The target is a bacterial cytotoxin.

Target sequence: MLEFAFTRSFQKSLKRLHSHEKVAIQREVDSFMLAMDVRQVPTGFGLKKLGSDLWEFRADLPIRVLFQWDKRTITFLFVGNHNEVQRFLKHYQ

Starting binder sequence: MLSEKEHAKLMKGFREYLARMRAAGLNPVPPDYIDEEGNKIATGKNIREELYKFASPEIKAILDKLPQ

Folding the sequences together gives this model.
């Protein structure tokens, strides 16, 4: 079984979303967590490896979710559009 | 590995359950919460374990097929 965690940055970025986007994104994140736990992630999520333990999936058309995956632990780092994710990544390392 | 029908049923059941709980102001499966230093400040619940508690016999049977 996998363990899931939210960072402070993820919580803050989620809170900044517009209210109806937030509902849709929370639903997709919940679905993604179960799909990952059962090891069967549909291609529609757009799961993509960005680095050695760094990943993203597409939670909505412009919105990406950035997470770290190390062994059995998945840590959600940030949610936002492409430009916001790139800005976050410049400061993350 | 789950069949596509089993997988779809599991995913739909989970989404419907969570939608109902969130509409009531609850999160029955919170993740762990981590601070800026990487410390765990709140311990979450395991998704599979919590779903199992409230699952129908059919969903339990699907969950029982999964690797540990």
């Amino acid at each position: 079984m996998l363990e899931f965690a939210f960072t402070r940055s993820f919580q803050k970025s989620l809170k900044r979303l517009h209210s109806h986007e937030k509902v849709a994104i929370q639903r997709e994140v919940d679905s993604f967590m179960l799909a990952m736990d059962v090891r069967q992630v549909p291609t529609g999520f757009g799961l993509k490896k960005l680095g050695s333990d760094l990943w993203e999936f597409r939670a909505d058309l412009p919105i990406r979710v950035l997470f770290q995956w190390d062994k059995r632990t998945i840590t959600f780092l940030f949610v936002g559009n492409h430009n916001e994710v790139q800005r976050f990544l410049k400061h993350y390392q | 590995m789950l069949s596509e029908k089993e997988h779809a049923k599991l995913m739909k059941g989970f989404r419907e359950y969570l939608a109902r709980m969130r509409a009531a102001g609850l999160n029955p499966v919170p993740p762990d919460y981590i601070d800026e230093e990487g410390n765990k400040i709140a311990t979450g619940k395991n998704i599979r374990e919590e779903l199992y508690k409230f699952a129908s016999p059919e969903i339990k049977a699907i969950l029982d097929k999964l690797p540990q």

All structures and binding effects described here were computed, and none was measured.

## Candidate 1: R48->K

The substitution R48->K, in the binder's second helix, was predicted to impair binding severely. Arginine had rested against target M1 and held target D37 through both a salt bridge and a hydrogen bond to its backbone. With lysine, the binder could not be placed reliably. Positive charge alone was apparently insufficient, perhaps because an amine cannot span side chain and backbone as a guanidinium group can.

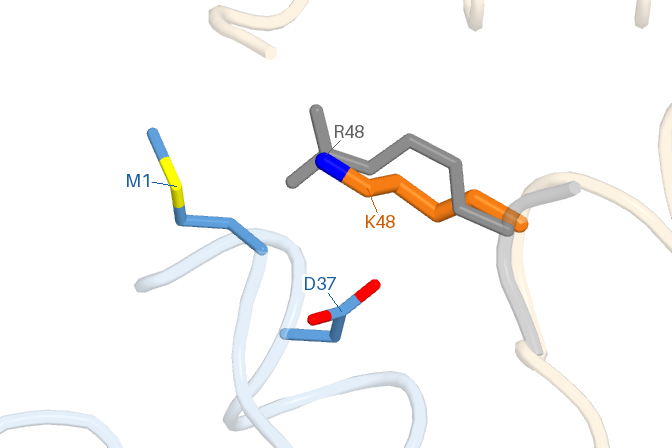
R48->K beside target M1 and D37, with the old side chain in gray, the new one in orange and target residues in blue. In every panel, a dashed line is a polar contact in that particular model; the discussion ignores those that don't recur across predictions.

## Candidate 2: R48->Y

At the same position, R48->Y underperformed the starting design in silico by a wide margin. No dependable binding mode emerged. Tyrosine offers bulk and a hydrogen-bonding hydroxyl, but it is neutral and cannot replace the salt bridge to target D37.

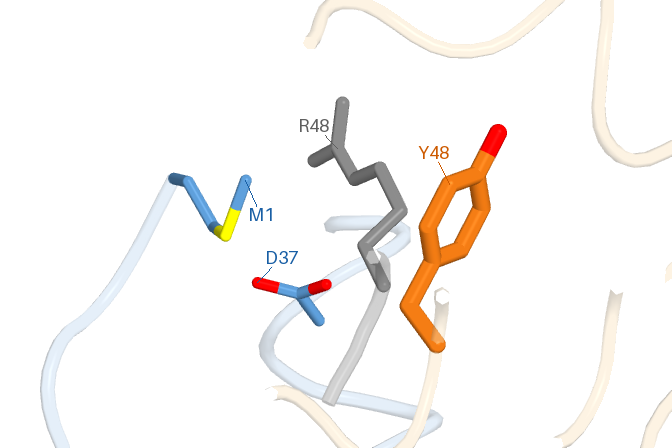
R48->Y with target M1 and D37.

## Candidate 3: P31->N

P31->N, in the loop before the binder's first strand, was predicted to impair binding. Proline had lain against target strand residues F4, A5 and F6, whereas the variant's placement was uncertain. A polar, more flexible asparagine probably gave up both nonpolar packing and some of the loop's stiffness.

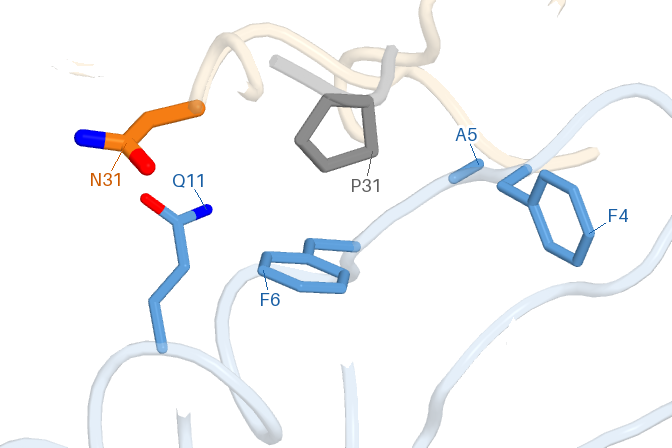
P31->N laid onto the earlier design's pose, near target F4, A5, F6 and Q11.

## Candidate 4: M1->T

At the binder's N-terminus, M1->T left predicted binding essentially unchanged. Threonine leaned on target Q40 as methionine had, so this contact did not seem to need a long side chain. Binder N46 also picked up target M1, to no evident benefit, and the starting design remained the running best.

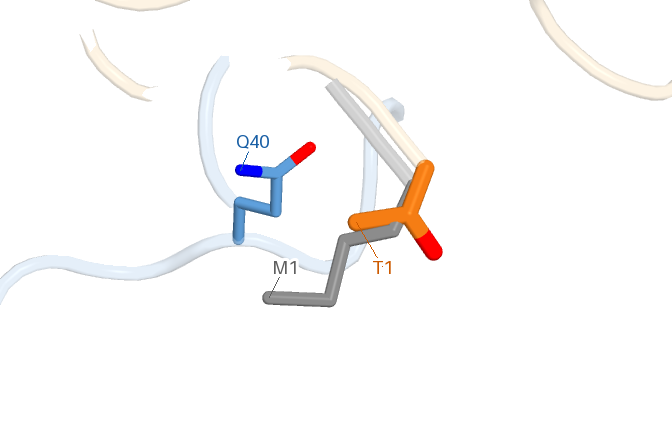
Binder M1->T next to target Q40.

## Candidate 5: I41->V

I41->V, in the binder's second strand, outperformed the starting design in silico and became the running best. Isoleucine had only grazed target R8, and valine made no persistent contact, so direct interactions did not explain the gain. Both residues are beta-branched and suit a strand; the smaller one may have let this strand settle differently against the target.

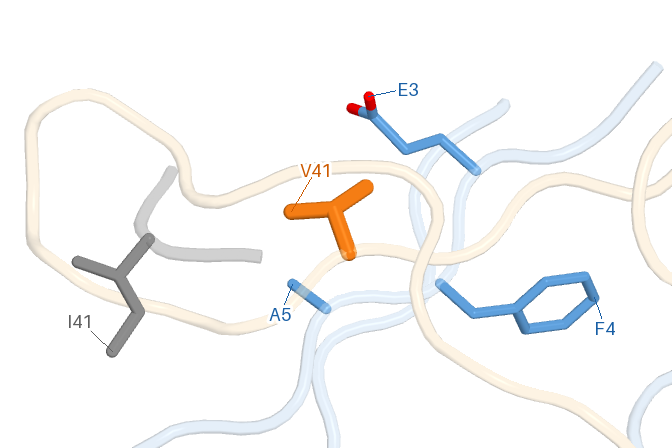
I41->V near target E3, F4 and A5, with the old binder laid onto the new pose.

## Candidate 6: V41->R

Made on the new running best, V41->R was predicted to impair binding. Where valine had lacked a regular partner, arginine formed a salt bridge with target E3 and lay against A5. Binder R22 also reached target Q26, and the backbone of binder G38 hydrogen-bonded to target Q11. These additions did not account for the decline, though ordering and desolvating a long, charged side chain may have cost more than they returned. Valine stayed.

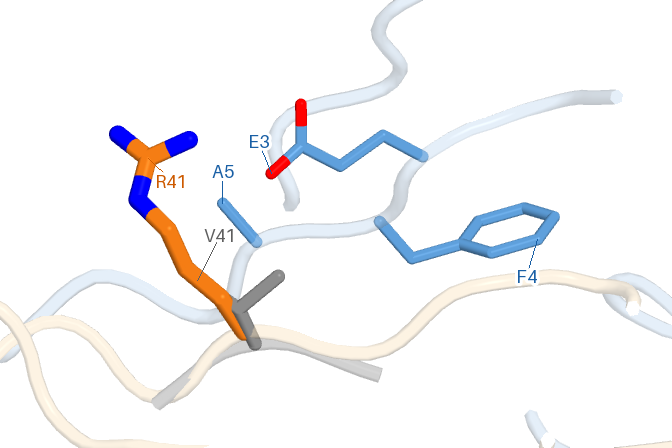
V41->R alongside target E3, F4 and A5.

## Candidate 7: K40->P

K40->P, also in the second strand, was predicted to improve binding greatly and was carried forward with V41. Lysine had made no lasting contact, while proline packed against target F6 and formed a main-chain hydrogen bond with it. Having no amide hydrogen, proline must accept that bond through its carbonyl, which its ring may have helped to orient.

Elsewhere, binder V29 gained contact with target M33, binder Y33 with target E3, and binder A42 with target F6, while binder I47 lost target L34. The benefit thus seemed to involve a wider reseating of the binder.

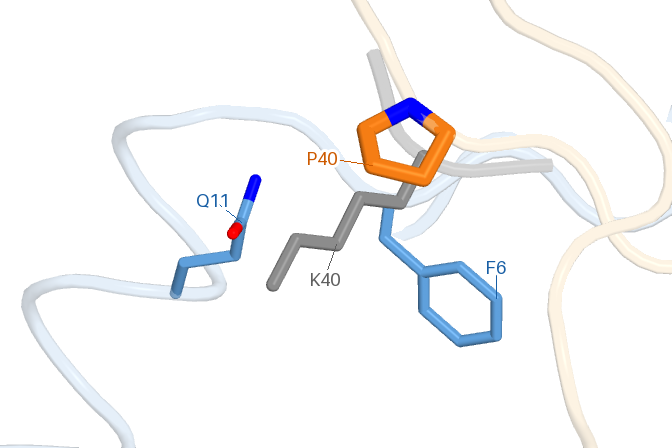
K40->P with target F6 and Q11.

## Candidate 8: F14->K

In the binder's first helix, F14->K heavily underperformed the running best in silico. The phenyl ring had covered D30, S31 and L34 on the target helix, and the lysine variant had no convincing docked arrangement. Although lysine could in principle pair with target D30, the site appeared to prefer a broad nonpolar surface against L34.

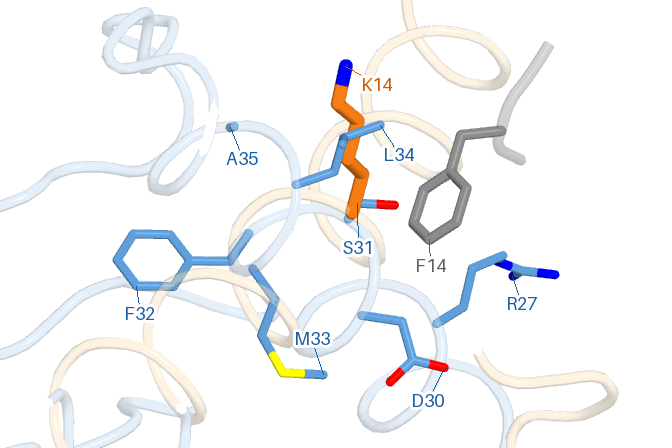
F14->K laid onto the earlier design's pose, facing target residues including D30, S31 and L34.

## Candidate 9: V29->S

V29->S, in the loop after the first helix, was predicted to impair binding sharply. Valine had sat against target D30 and M33; with serine, the complex was poorly defined. A small hydroxyl-bearing side chain is probably a weak stand-in for valine's methyl groups beside a methionine.

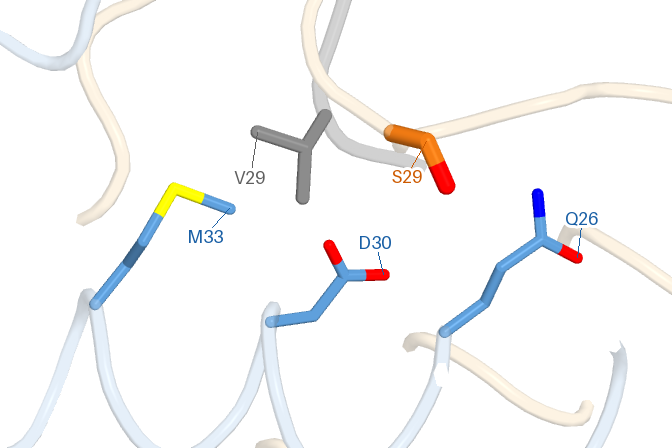
V29->S laid onto the earlier design's pose, near target Q26, D30 and M33.

## Candidate 10: M11->F

With M11->F in the first helix, the binder greatly underperformed in silico. Methionine had fitted against target S31, L34 and A35. Phenylalanine kept L34 and A35 but exchanged S31 for V38, and binder V29 lost target M33. The rigid ring may have disturbed the fit between the helices, where flexible methionine could follow the surface.

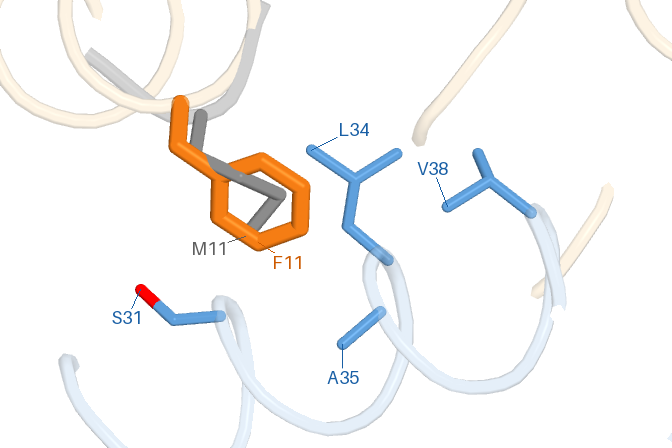
M11->F against target S31, L34, A35 and V38.

## Candidate 11: M1->L

Back at the binder's N-terminus, M1->L was predicted to impair binding strongly. In the running best, methionine only brushed target R39 and Q40, yet the leucine variant could not be positioned with any certainty. Such marginal contacts did not explain the loss, especially as threonine had been tolerated in the starting design.

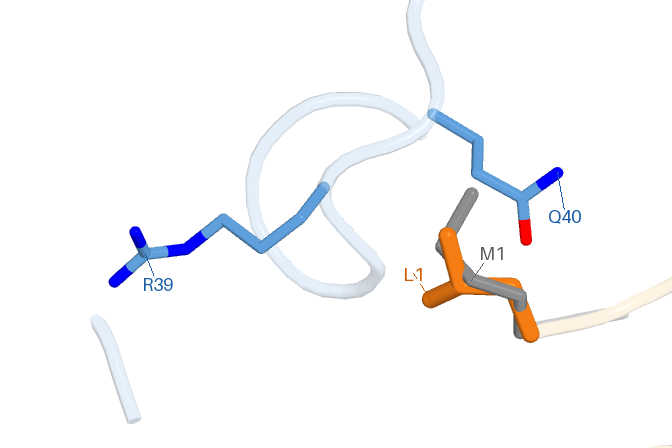
Binder M1->L near target R39 and Q40.

## Candidate 12: Q68->W

The C-terminal substitution Q68->W underperformed the running best in silico. Tryptophan packed against target M1, which glutamine had hardly reached, and binder L10 gained target V38. However, binder L2 and H7 lost their hydrogen bonds to target Q40, and H7 also left target P42. The bulky ring may have gained local packing at the expense of the fit elsewhere.

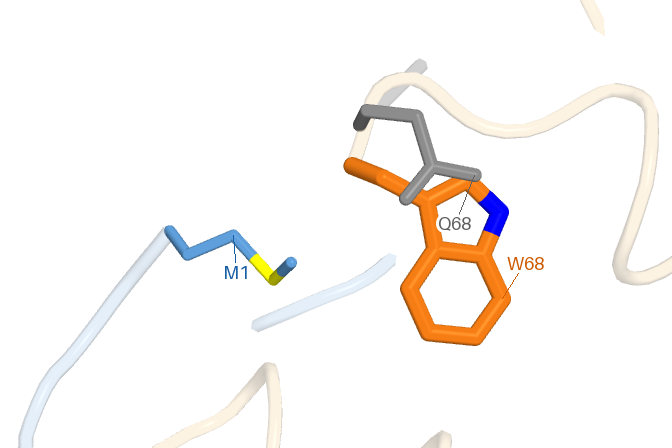
Q68->W beside target M1.

## Candidate 13: R48->M

R48->M, in the second helix, was predicted to impair binding drastically. Arginine had still been engaging target M1 and D37, and without it no trustworthy complex was obtained. Methionine mimics arginine's aliphatic stem but lacks its charge and hydrogen-bond donors. Together with lysine and tyrosine, it pointed to a need for the guanidinium group itself.

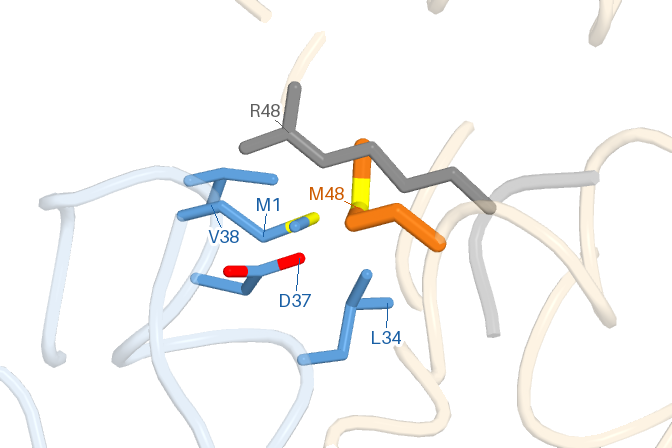
R48->M among target M1, L34, D37 and V38.

## Candidate 14: N39->G

The second-strand variant N39->G underperformed by a large margin in silico. Asparagine had rested on target F6 and T7, whereas glycine kept only a glancing contact with F6. Besides removing that packing, glycine probably loosened the strand next to the main-chain bond made by binder P40.

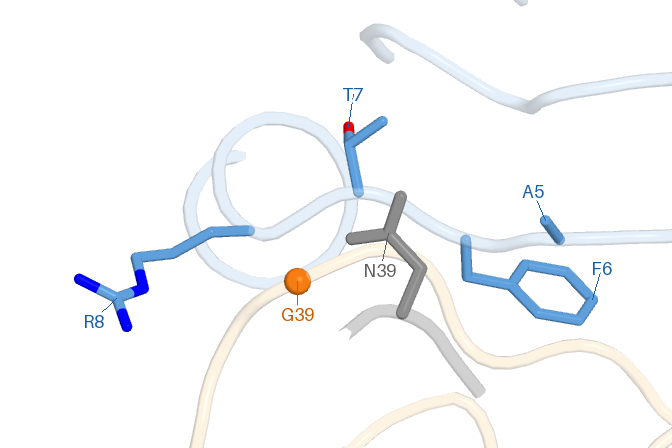
N39->G along target A5, F6, T7 and R8.

## Candidate 15: A42->G

Further along that strand, A42->G was predicted to impair binding severely. Alanine had paired its backbone with target F4 and set its methyl group against F6. The glycine variant's binding mode was unresolved. Glycine can make the same backbone bond, so lost packing and added flexibility were the likelier causes.

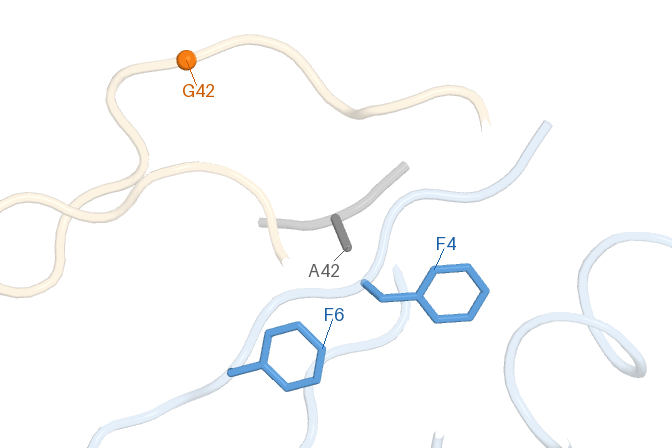
A42->G laid onto the earlier design's pose, with target F4 and F6.

## Candidate 16: L66->M

L66->M, in the binder's C-terminal loop, greatly underperformed the running best in silico. Leucine had nestled against target V38, and methionine left the binder's placement in doubt. The branched, less flexible leucine may fit there better, although this contact alone hardly explained so large an effect from a conservative substitution.

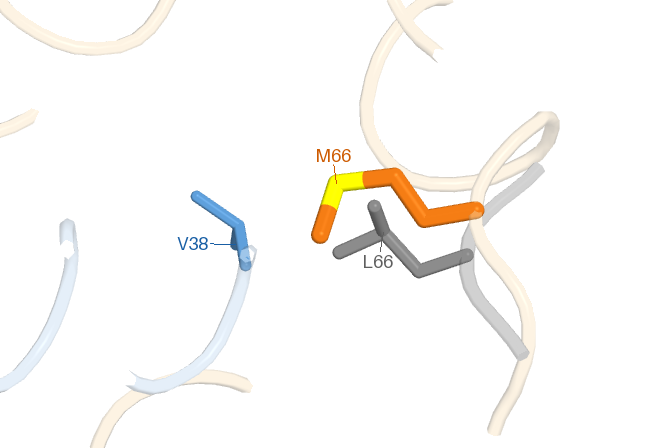
L66->M next to target V38.

## Candidate 17: A42->V

A42->V, in the second strand, was predicted to improve binding and joined P40 and V41 in the running best. Valine retained alanine's backbone bond to target F4 and its contact with F6, and also reached M33 on the target helix. Binder L10 gained target V38, and binder I47 moved from target F4 to L34, while binder H7 lost target Q40 and P42. The progression from glycine through alanine to valine suggested that the position rewards a strand-favoring, nonpolar side chain filling the space between target F6 and M33.

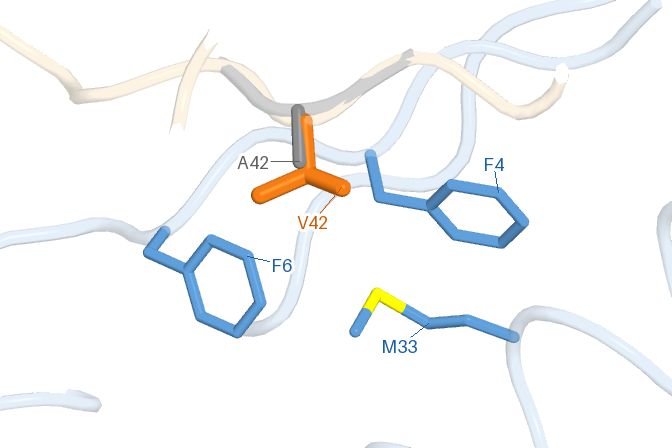
A42->V with target F4, F6 and M33.

## Candidate 18: P40->Y

In the same strand, P40->Y underperformed the running best in silico. Tyrosine preserved the main-chain bond to target F6 and added contact with Q11. Binder I47 regained target F4, but binder Y33 lost target E3. Since the backbone bond survived, proline's advantage over both tyrosine and lysine more likely lay in its conformational restraint. Proline was kept.

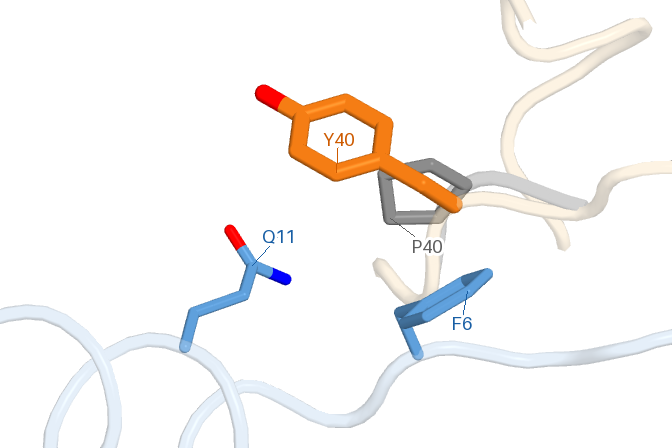
P40->Y near target F6 and Q11.

## What the predictions favor

The best design overall carried K40->P + I41->V + A42->V. It far outperformed the starting design in silico, and its interface was modelled with confidence.

Final binder sequence: MLSEKEHAKLMKGFREYLARMRAAGLNPVPPDYIDEEGNPVVTGKNIREELYKFASPEIKAILDKLPQ

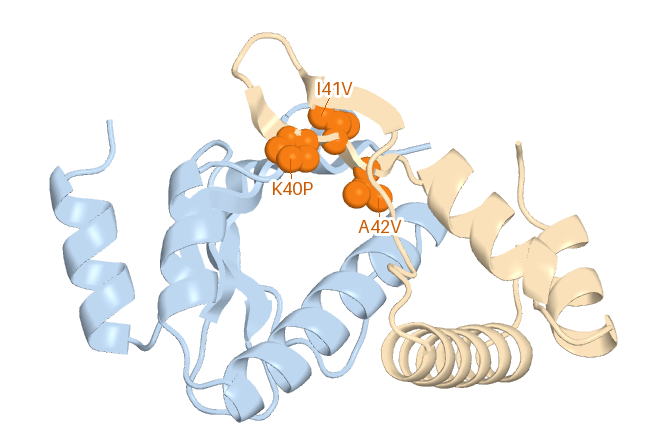
The whole final complex, with the target in pale blue, the binder in pale orange and the side chains that differ from the start as orange spheres.

The predictions favor a binder that engages both the target's N-terminal strand and the helix bearing D30 to V38. Along the strand, binder P40, V42 and G44 made main-chain bonds with target F6, F4 and L2, respectively. This pairing centered on the binder's second strand, whereas the starting model had used D32 and I34 of its first. The preferred side chains are compact: asparagine at 39 against target F6 and T7, rigid proline at 40, valine at 41 over target A5, and valine at 42 between target F6 and M33.

On the target helix, the models favor well-fitted nonpolar residues: binder M11 and F14 around target L34, binder V29 on target M33, and binder L66 on target V38. Arginine is preferred at binder position 48, where it can hold both the side chain and the backbone of target D37. Binder L10 and I47 added packing, and binder R15 and R22 formed salt bridges with target E28 and D30, respectively, although none of these binder positions was varied.

The predictions argue against glycine in the pairing strand, polar replacements for binder F14, V29 or P31, and loss of the guanidinium group at 48. They also discourage adding bulk simply to reach more of the target: phenylalanine at 11, tyrosine at 40, arginine at 41 and tryptophan at 68 all made new contacts, yet each was predicted to impair binding.